# Mutating a nanobody against a NifU domain protein

The target is the NIF system FeS cluster assembly NifU C-terminal domain-containing protein from Actinomycetes.

Target sequence: MSAATDGPVIDQALSSFSDMMAADGYVLSWTPAEAESIVVRIDATPEACADCLVPAPVMQAIMTQALAETPYSVDHVVLPSEAAHG

Starting nanobody, numbered sequentially along the chain: QWQLVESGGGLVQAGGSLRLSCTASGFTSTILLMGWYRQTAGNEREWVALIVEGLGIFYADSVKGRFTISRDNAKNTVYLQMNSLKPEDTAVYYCTAISITPLGIPGNYWGQGTPVTVSS

A model of the two together, with the target as the first chain:
């Protein structure tokens, strides 16, 4: 039996959002966190607009709504601008 | 079939005010986010002000205290009140919306843009 995390369900729920992000030059990935939550990472490609992303709490709310018919939630979002030390 | 129709742009002197509006029509699912981006000549598009369901209102640092976003749910319209305008606010302002369809698929929608020119 699968562990506590059903990756295909999460992948399906986030797939259109992931495709939309990719069109804007961002790569979305996720990892399991405690309980039925995930950590979502957004990485910029060289073609991405670094200042075009919304704040991390906004991204979290959007993805939480995308997961609304699943048991999963978003613990937090890691954005490339939050990790940059330019 | 989504439509976002902006209005209210134009030419204004520095220190002046404009009110942009954006009316959403043709959507049948929950709008998660509405707001405004802008694009100045030769630069990247940047977010300006957003209303996010469940989280509230967000402003870019460059406009805090000068711009106010609001929503009229009866009209499916968001407004951007822009006060104390500066020449650097000159840009094409785009209305944006993000919705989640009943199938759980997000859609990102953009208006055609409304030009704002702030002269000194």
């Amino acid at each position: 039996m699968s562990a506590a995390t059903d990756g295909p369900v999460i992948d399906q729920a986030l797939s259109s959002f992931s495709d939309m992000m990719a069109a804007d030059g961002y790569v979305l990935s996720w990892t399991p966190a405690e309980a039925e939550s995930i950590v979502v990472r957004i990485d910029a490609t060289p073609e991405a607009c670094a200042d075009c992303l919304v704040p991390a709490p906004v991204m979290q709310a959007i993805m939480t709504q995308a997961l609304a018919e699943t048991p999963y939630s978003v613990d937090h979002v890691v954005l490339p601008s939050e990790a940059a030390h330019g | 079939q989504w439509q976002l129709v902006e209005s209210g742009g134009g030419l204004v002197q520095a220190g002046g005010s404009l009110r942009l509006s954006c009316t959403a029509s043709g959507f049948t699912s929950t709008i998660l986010l509405m707001g405004w981006y802008r694009q100045t000549a030769g630069n990247e598009r940047e977010w300006v002000a957003l209303i996010v369901e469940g989280l509230g209102i967000f402003y870019a640092d460059s406009v805090k205290g000068r711009f106010t976003i609001s929503r009229d749910n009866a009209k499916n319209t968001v407004y951007l009140q822009m006060n104390s305008l500066k020449p650097e606010d000159t840009a094409v302002y785009y209305c944006t919306a993000i919705s989640i369809t009943p199938l759980g698929i997000p859609g990102n929608y953009w208006g055609q843009g409304t030009p704002v020119t702030v002269s000194s």

All structures and binding effects described here are computed predictions, not experimental measurements.

## Trial 1: Asn108 to Leu

Q: The starting nanobody is our first reference, the design to beat. It has no reliable pose on the target, so the contacts of its CDR3 residue Asn108 are unknown. Does Asn108 to Leu leave the nanobody binding the target better or worse?

A: Neither; predicted binding looks about equal. The pose stays uncertain, and the mutation is dropped.

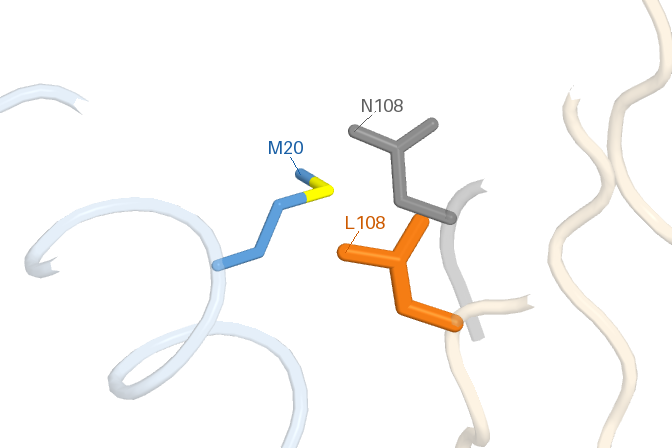
Asn108 to Leu, with the old side chain gray, the new one orange and target Met20 blue. Throughout, dashed lines are the polar contacts of just the one model drawn; a bond that most other predictions lack is treated as absent in the text.

## Trial 2: Leu32 to Phe

Q: Leu32, in CDR1, has no assignable partners. Is it correct that the Leu32 to Phe variant outperforms the reference?

A: Incorrect; modelled performance is on par. The larger, aromatic side chain does not settle the pose, and Leu32 stays.

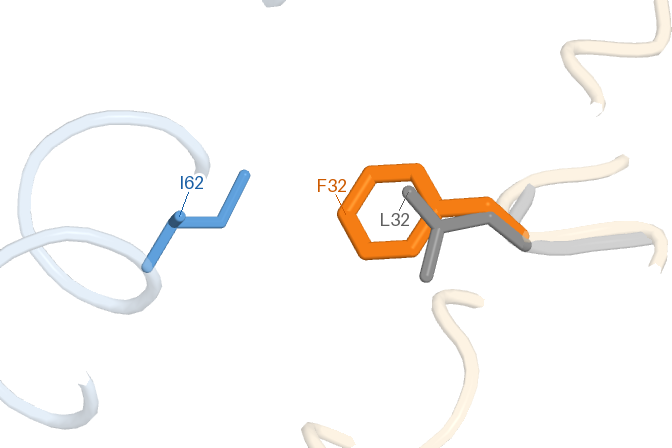
Leu32 to Phe near target Ile62, with the old binder laid onto the new pose.

## Trial 3: Phe58 to Leu

Q: What Phe58 touches from its place in CDR2 is also unknown. Would Phe58 to Leu make a stronger or weaker candidate?

A: Neither; it is predicted to be equivalent. Trading the ring for a branched chain leaves the placement unresolved and the reference unchanged.

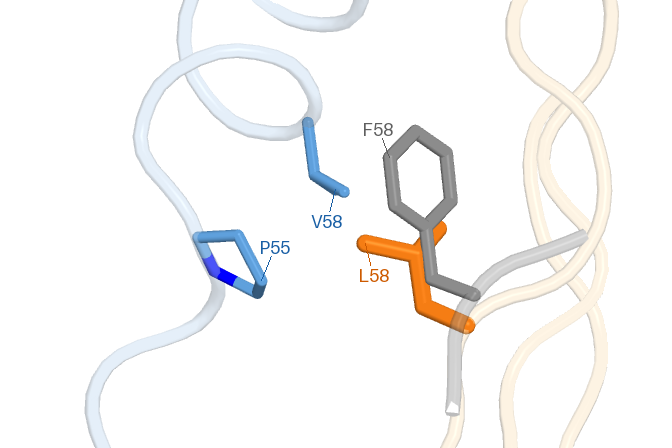
Phe58 to Leu, with target Pro55 and Val58.

## Trial 4: Leu55 to Pro

Q: The binder's Leu55, in CDR2, has no established contacts. What does Leu55 to Pro do to binding?

A: It leaves computed binding about unchanged. Proline restricts the backbone, but no dependable pose emerges, so Leu55 remains.

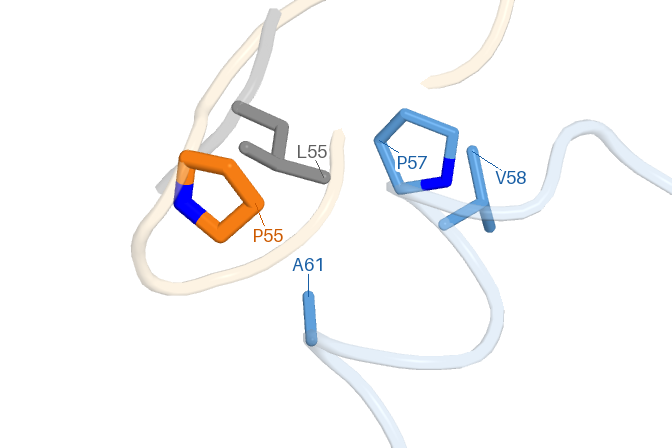
Leu55 to Pro, with target Pro57, Val58 and Ala61.

## Trial 5: Phe58 to Val

Q: The partners of the binder's Phe58 are still undefined. Is the Phe58 to Val variant expected to bind the target better or worse than the reference?

A: Neither; the prediction is much the same. This smaller hydrophobic residue also leaves the pose in doubt and is not kept.

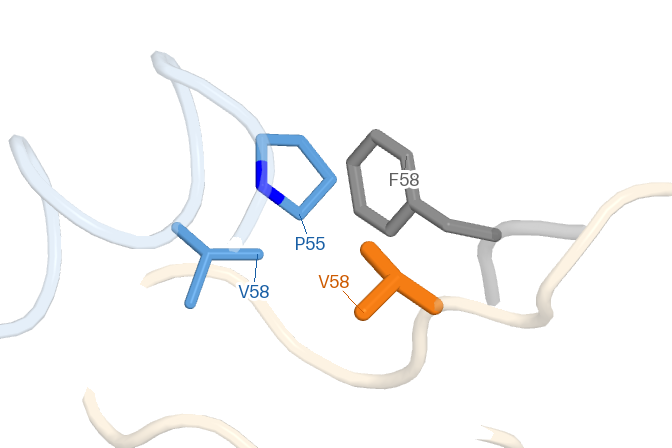
Phe58 to Val beside target Pro55 and Val58.

## Trial 6: Leu50 to Phe

Q: Leu50 is another CDR2 residue without known contacts. Is it correct that Leu50 to Phe improves on the reference?

A: Incorrect; the two are predicted to be on par. The variant can be placed, with Phe50 against target Pro55 and Val58, but a clearer pose need not mean a better design. Leu50 stays.

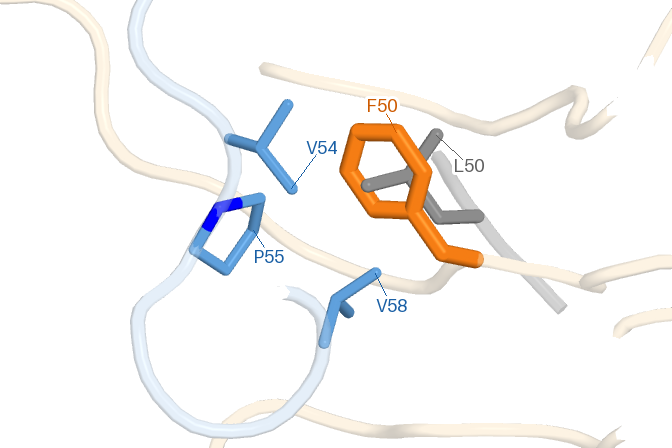
Leu50 to Phe, with target Val54, Pro55 and Val58.

## Trial 7: Leu55 to Gly

Q: Leu55 to Gly removes a CDR2 side chain whose contacts are unresolved. Would this be a stronger or weaker candidate?

A: Neither; it seems equivalent in the model. Gly55 makes no lasting contact with the target, and the reference stands.

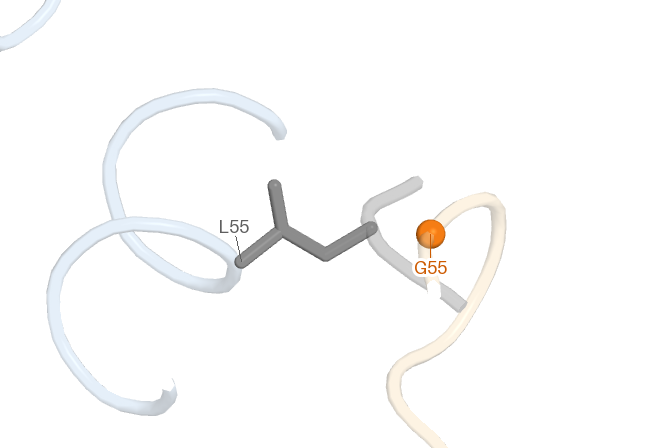
Leu55 to Gly, with the old binder overlaid on the new pose and no target residue close enough to draw.

## Trial 8: Val52 to Ile

Q: Val52, in CDR2, cannot be placed against the target either. How does Val52 to Ile, which adds one carbon, affect binding?

A: It impairs predicted binding, so Val52 is retained. Neither design has a trustworthy pose, so contacts cannot explain the loss.

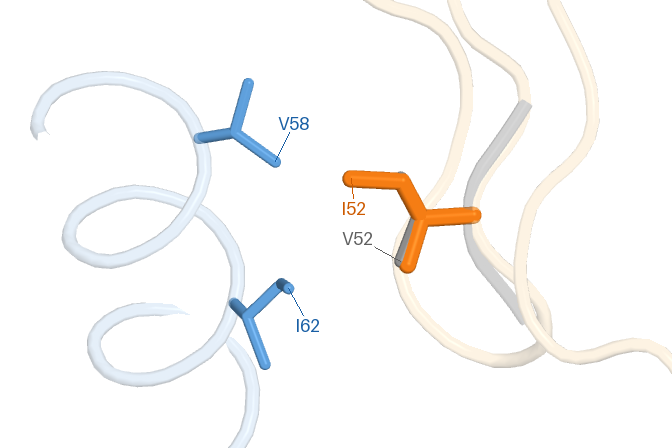
Val52 to Ile near target Val58 and Ile62, with the old binder laid onto the new pose.

## Trial 9: Pro106 to Gln

Q: Pro106 sits in CDR3, its partners unknown. Does Pro106 to Gln leave the nanobody binding the target better or worse?

A: Better, the model predicts, and this variant becomes the reference. The nanobody now has a defined pose, although Gln106 holds no consistent target contact. The benefit may come from freeing the loop of proline's backbone constraint.

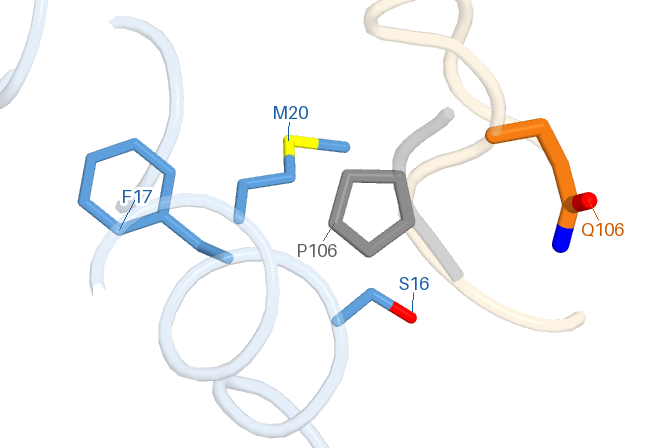
Pro106 to Gln, with target Ser16, Phe17 and Met20.

## Trial 10: Phe58 to Tyr

Q: In this reference, the binder's Phe58 rests on target Pro55 and Val58. Is it correct that the Phe58 to Tyr variant outperforms it?

A: Correct; it is predicted to outperform the reference, and Tyr58 is carried forward with Gln106. Tyrosine covers the same residues, and aromatic rings generally pack well against proline. Its hydroxyl may suit a partly exposed site, but the unchanged contacts do not explain the gain.

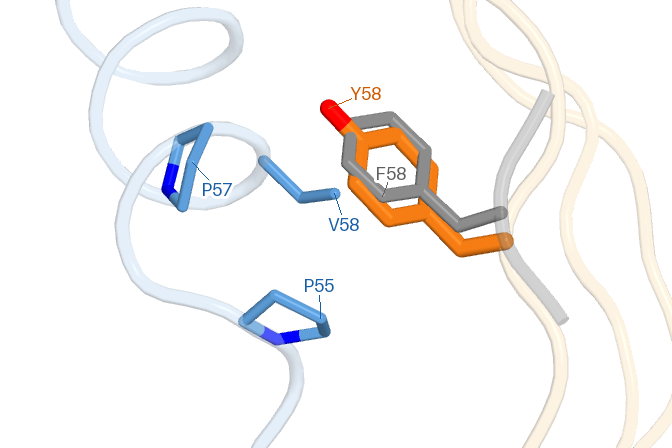
Phe58 to Tyr, with target Pro55, Pro57 and Val58.

## Trial 11: Leu33 to Ile

Q: Leu33, in CDR1, only grazes target Val58 and Ile62. Would Leu33 to Ile give a stronger or weaker candidate?

A: Far weaker, by prediction, so Leu33 stays. Ile33 packs against target Ile62, but the binder's Ile98 loses that same partner, and its Ile105 loses target Ser16. Branching closer to the backbone may disturb how the neighbouring CDR3 sits.

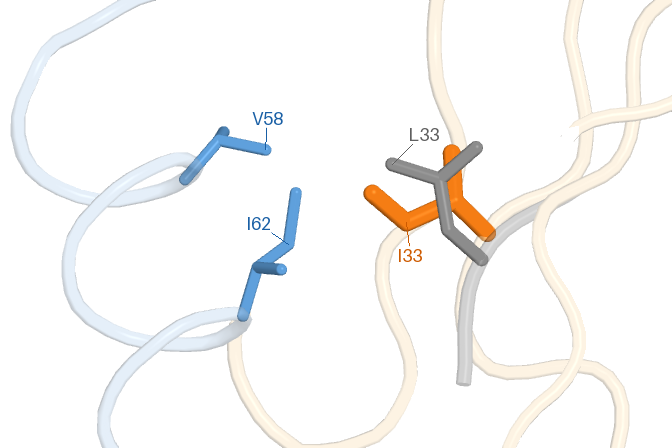
Leu33 to Ile beside target Val58 and Ile62.

## Trial 12: Gln106 to Phe

Q: The binder's Gln106 has no stable partner on the target. What does Gln106 to Phe do to binding?

A: It impairs modelled binding and is dropped. Phe106 makes a backbone hydrogen bond to target Ser16 and lies against Ser16, Phe17, Met20, Ile62 and Ala66, a largely hydrophobic patch formed by helices. Meanwhile, binder Leu32 and Ile98 lose target Ile62, and binder Ile105 loses Ser16. The rigid ring may reach this patch without fitting it comfortably.

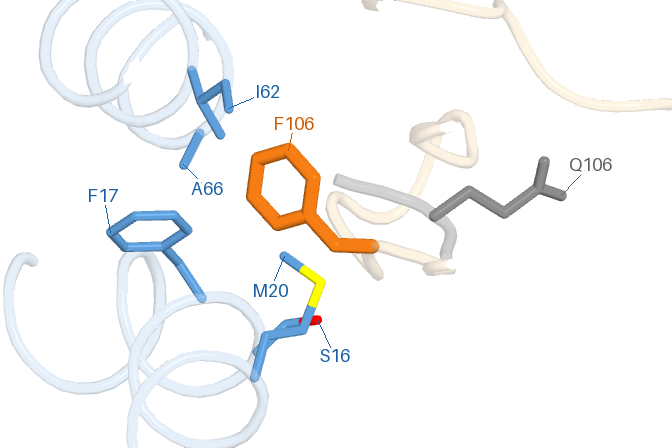
Gln106 to Phe, with target Ser16, Phe17, Met20, Ile62 and Ala66.

## Trial 13: Gly104 to Asn

Q: Gly104, in CDR3, lightly brushes target Gln65 and Ala66. After Gly104 to Asn, would the nanobody bind the target better or worse than the reference?

A: Worse in the prediction, even though Asn104 forms a hydrogen bond to target Ser16. The loop may need glycine's small size or backbone freedom more than an added polar contact. Gly104 remains.

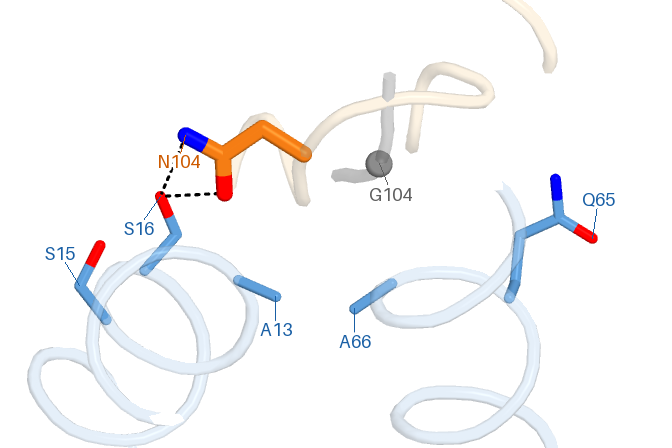
Gly104 to Asn, with target residues including Ser16, Gln65 and Ala66.

## Trial 14: Ile105 to Thr

Q: Ile105, in CDR3, nestles against target Ser16, Phe17, Met20, Ile62 and Ala66. Is it correct that Ile105 to Thr improves on the reference?

A: Incorrect; it is predicted to underperform and is not kept. Thr105 has no persistent target contact, and the pose shifts. Binder Leu33 and Glu46 gain packing with target Ile62 and Cys52, respectively, and binder Gln106 hydrogen-bonds to the Ile62 backbone. Binder Tyr37 loses its hydrogen bond to the Cys52 backbone, while Glu46 leaves the like-charged target Asp51. Threonine is probably too small and polar to hold the hydrophobic patch.

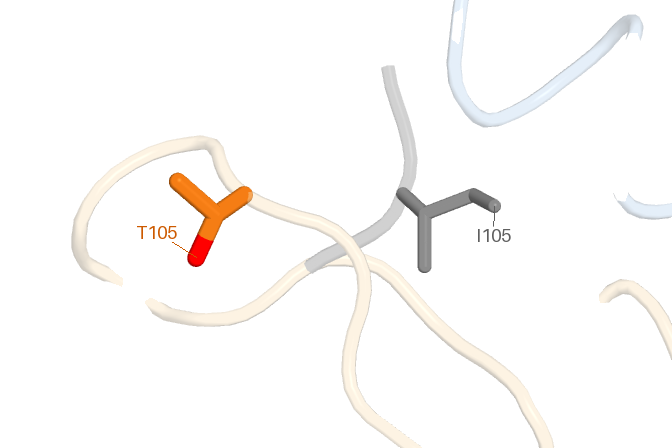
Ile105 to Thr, with the old binder overlaid on the new pose and no target residue near enough to draw.

## Trial 15: Gln106 to Leu

Q: The reference still carries Gln106, which does not steadily engage the target. Would Gln106 to Leu make a stronger or weaker candidate?

A: Stronger, the model suggests, and it becomes the reference. Leu106 settles against target Ser16, Phe17, Met20, Ile62 and Ala66. Binder Leu32 and Ile98 give up Ile62, and binder Ile105 gives up Ser16.

Phenylalanine reaches the same patch with the same losses, so those losses cannot explain the opposite outcomes. The likelier difference is shape, with the smaller, more adaptable leucine fitting better than a flat ring.

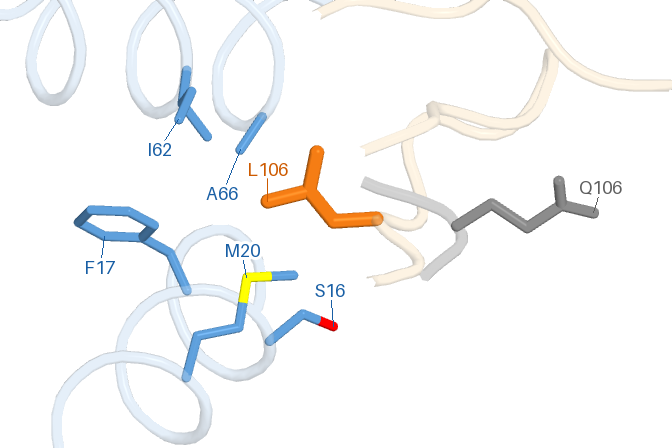
Gln106 to Leu, with target Ser16, Phe17, Met20, Ile62 and Ala66.

## Trial 16: Asn108 to Glu

Q: The binder's Asn108 now leans on target Met20. What does Asn108 to Glu, which adds a negative charge, do to binding?

A: It leaves predicted binding essentially unchanged. Glu108 keeps the Met20 contact, which suggests that this position tolerates a charge without profiting from it. Asn108 stays.

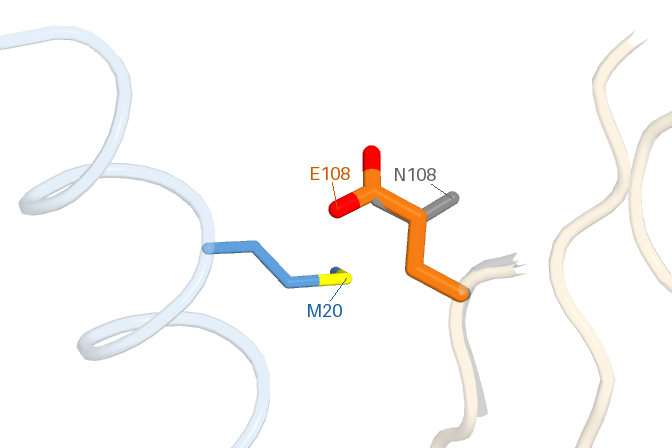
Asn108 to Glu beside target Met20.

## Trial 17: Leu106 to Tyr

Q: The binder's Leu106 spans target Ser16, Phe17, Met20, Ile62 and Ala66. Does Leu106 to Tyr leave the nanobody binding the target better or worse?

A: Far worse, as computed, so leucine is retained. Tyr106 keeps only Ser16 and Phe17, and binder Leu32 regains target Ile62 without making up the loss. As with phenylalanine, the ring probably fits poorly, and its hydroxyl would be costly to bury among nonpolar side chains.

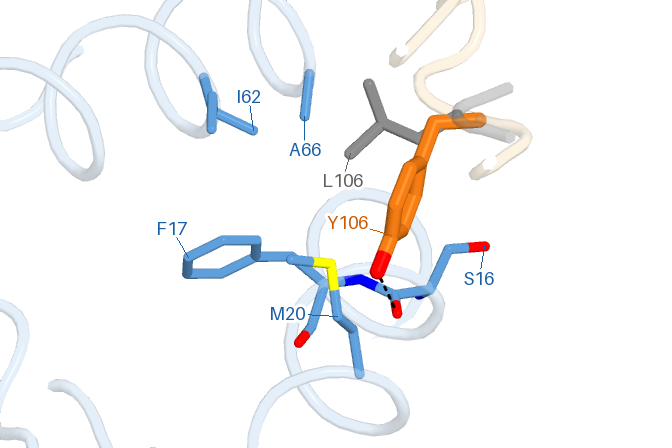
Leu106 to Tyr, with target Ser16, Phe17, Met20, Ile62 and Ala66.

## Trial 18: Ser99 to Thr

Q: Ser99, in CDR3, makes no regular contact with the target. Is it correct that the Ser99 to Thr variant outperforms the reference?

A: Correct; it is predicted to bind better and is kept. Thr99 has no steady target partner either, so contacts do not explain the gain. Its extra methyl group might help hold the loop in shape.

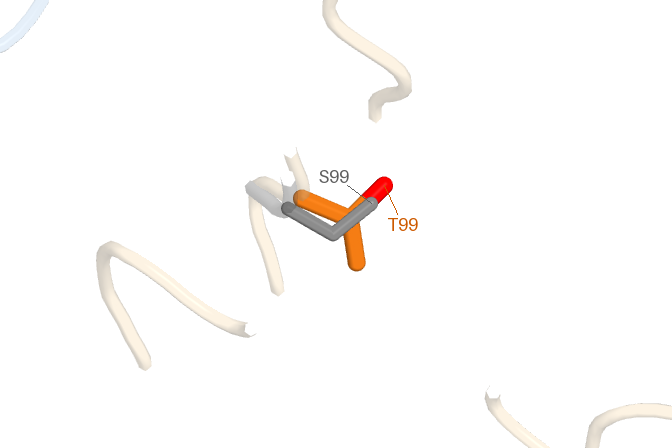
Ser99 to Thr, with no target residue close enough to draw.

## The resulting design

The best design overall combines Phe58 to Tyr, Ser99 to Thr and Pro106 to Leu, the last reached by way of glutamine. It is predicted to bind far better than the starting nanobody, and its interface is modelled with confidence.

Final sequence: QWQLVESGGGLVQAGGSLRLSCTASGFTSTILLMGWYRQTAGNEREWVALIVEGLGIYYADSVKGRFTISRDNAKNTVYLQMNSLKPEDTAVYYCTAITITPLGILGNYWGQGTPVTVSS

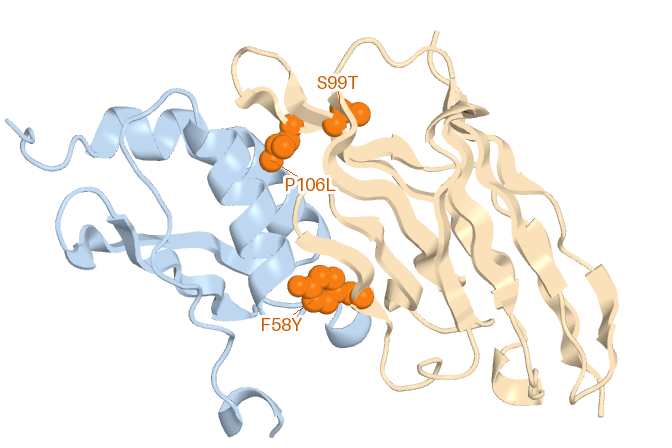
The whole final complex, with the target pale blue, the binder pale orange and the side chains that differ from the start as orange spheres.

## What this target wants from a binder

The predictions favor an aliphatic side chain on the target patch formed by Ser16, Phe17, Met20 and Ile62. Binder Leu106 supplies it and adds a backbone hydrogen bond to Ser16. Around it, binder Ile98 and Asn108 touch target Met20, while binder Leu32 and Ile100 meet target Gln65.

A second hydrophobic surface, from target Val54 to Val58, takes the binder's Leu50, Val52, Leu55 and Tyr58. Tyrosine is the favored residue among those tried at binder position 58.

The framework also contributes in the model, though no trial mutates it. Binder Trp47 covers target Val54 and Pro55 and hydrogen-bonds with the backbone of target Asp51 and Leu53. Binder Tyr37 hydrogen-bonds to the backbone of target Cys52, and binder Arg45 forms a salt bridge with target Asp24.

Within the binder's loops, the predictions favor Thr99 and keeping Leu33, Gly104 and Ile105, although none is among the final design's main contacts. They most strongly disfavor isoleucine at 33 and tyrosine at 106, and also count against phenylalanine or proline at 106, isoleucine at 52, asparagine at 104 and threonine at 105. Side-chain fit and loop shape appear to matter more than simply adding contacts.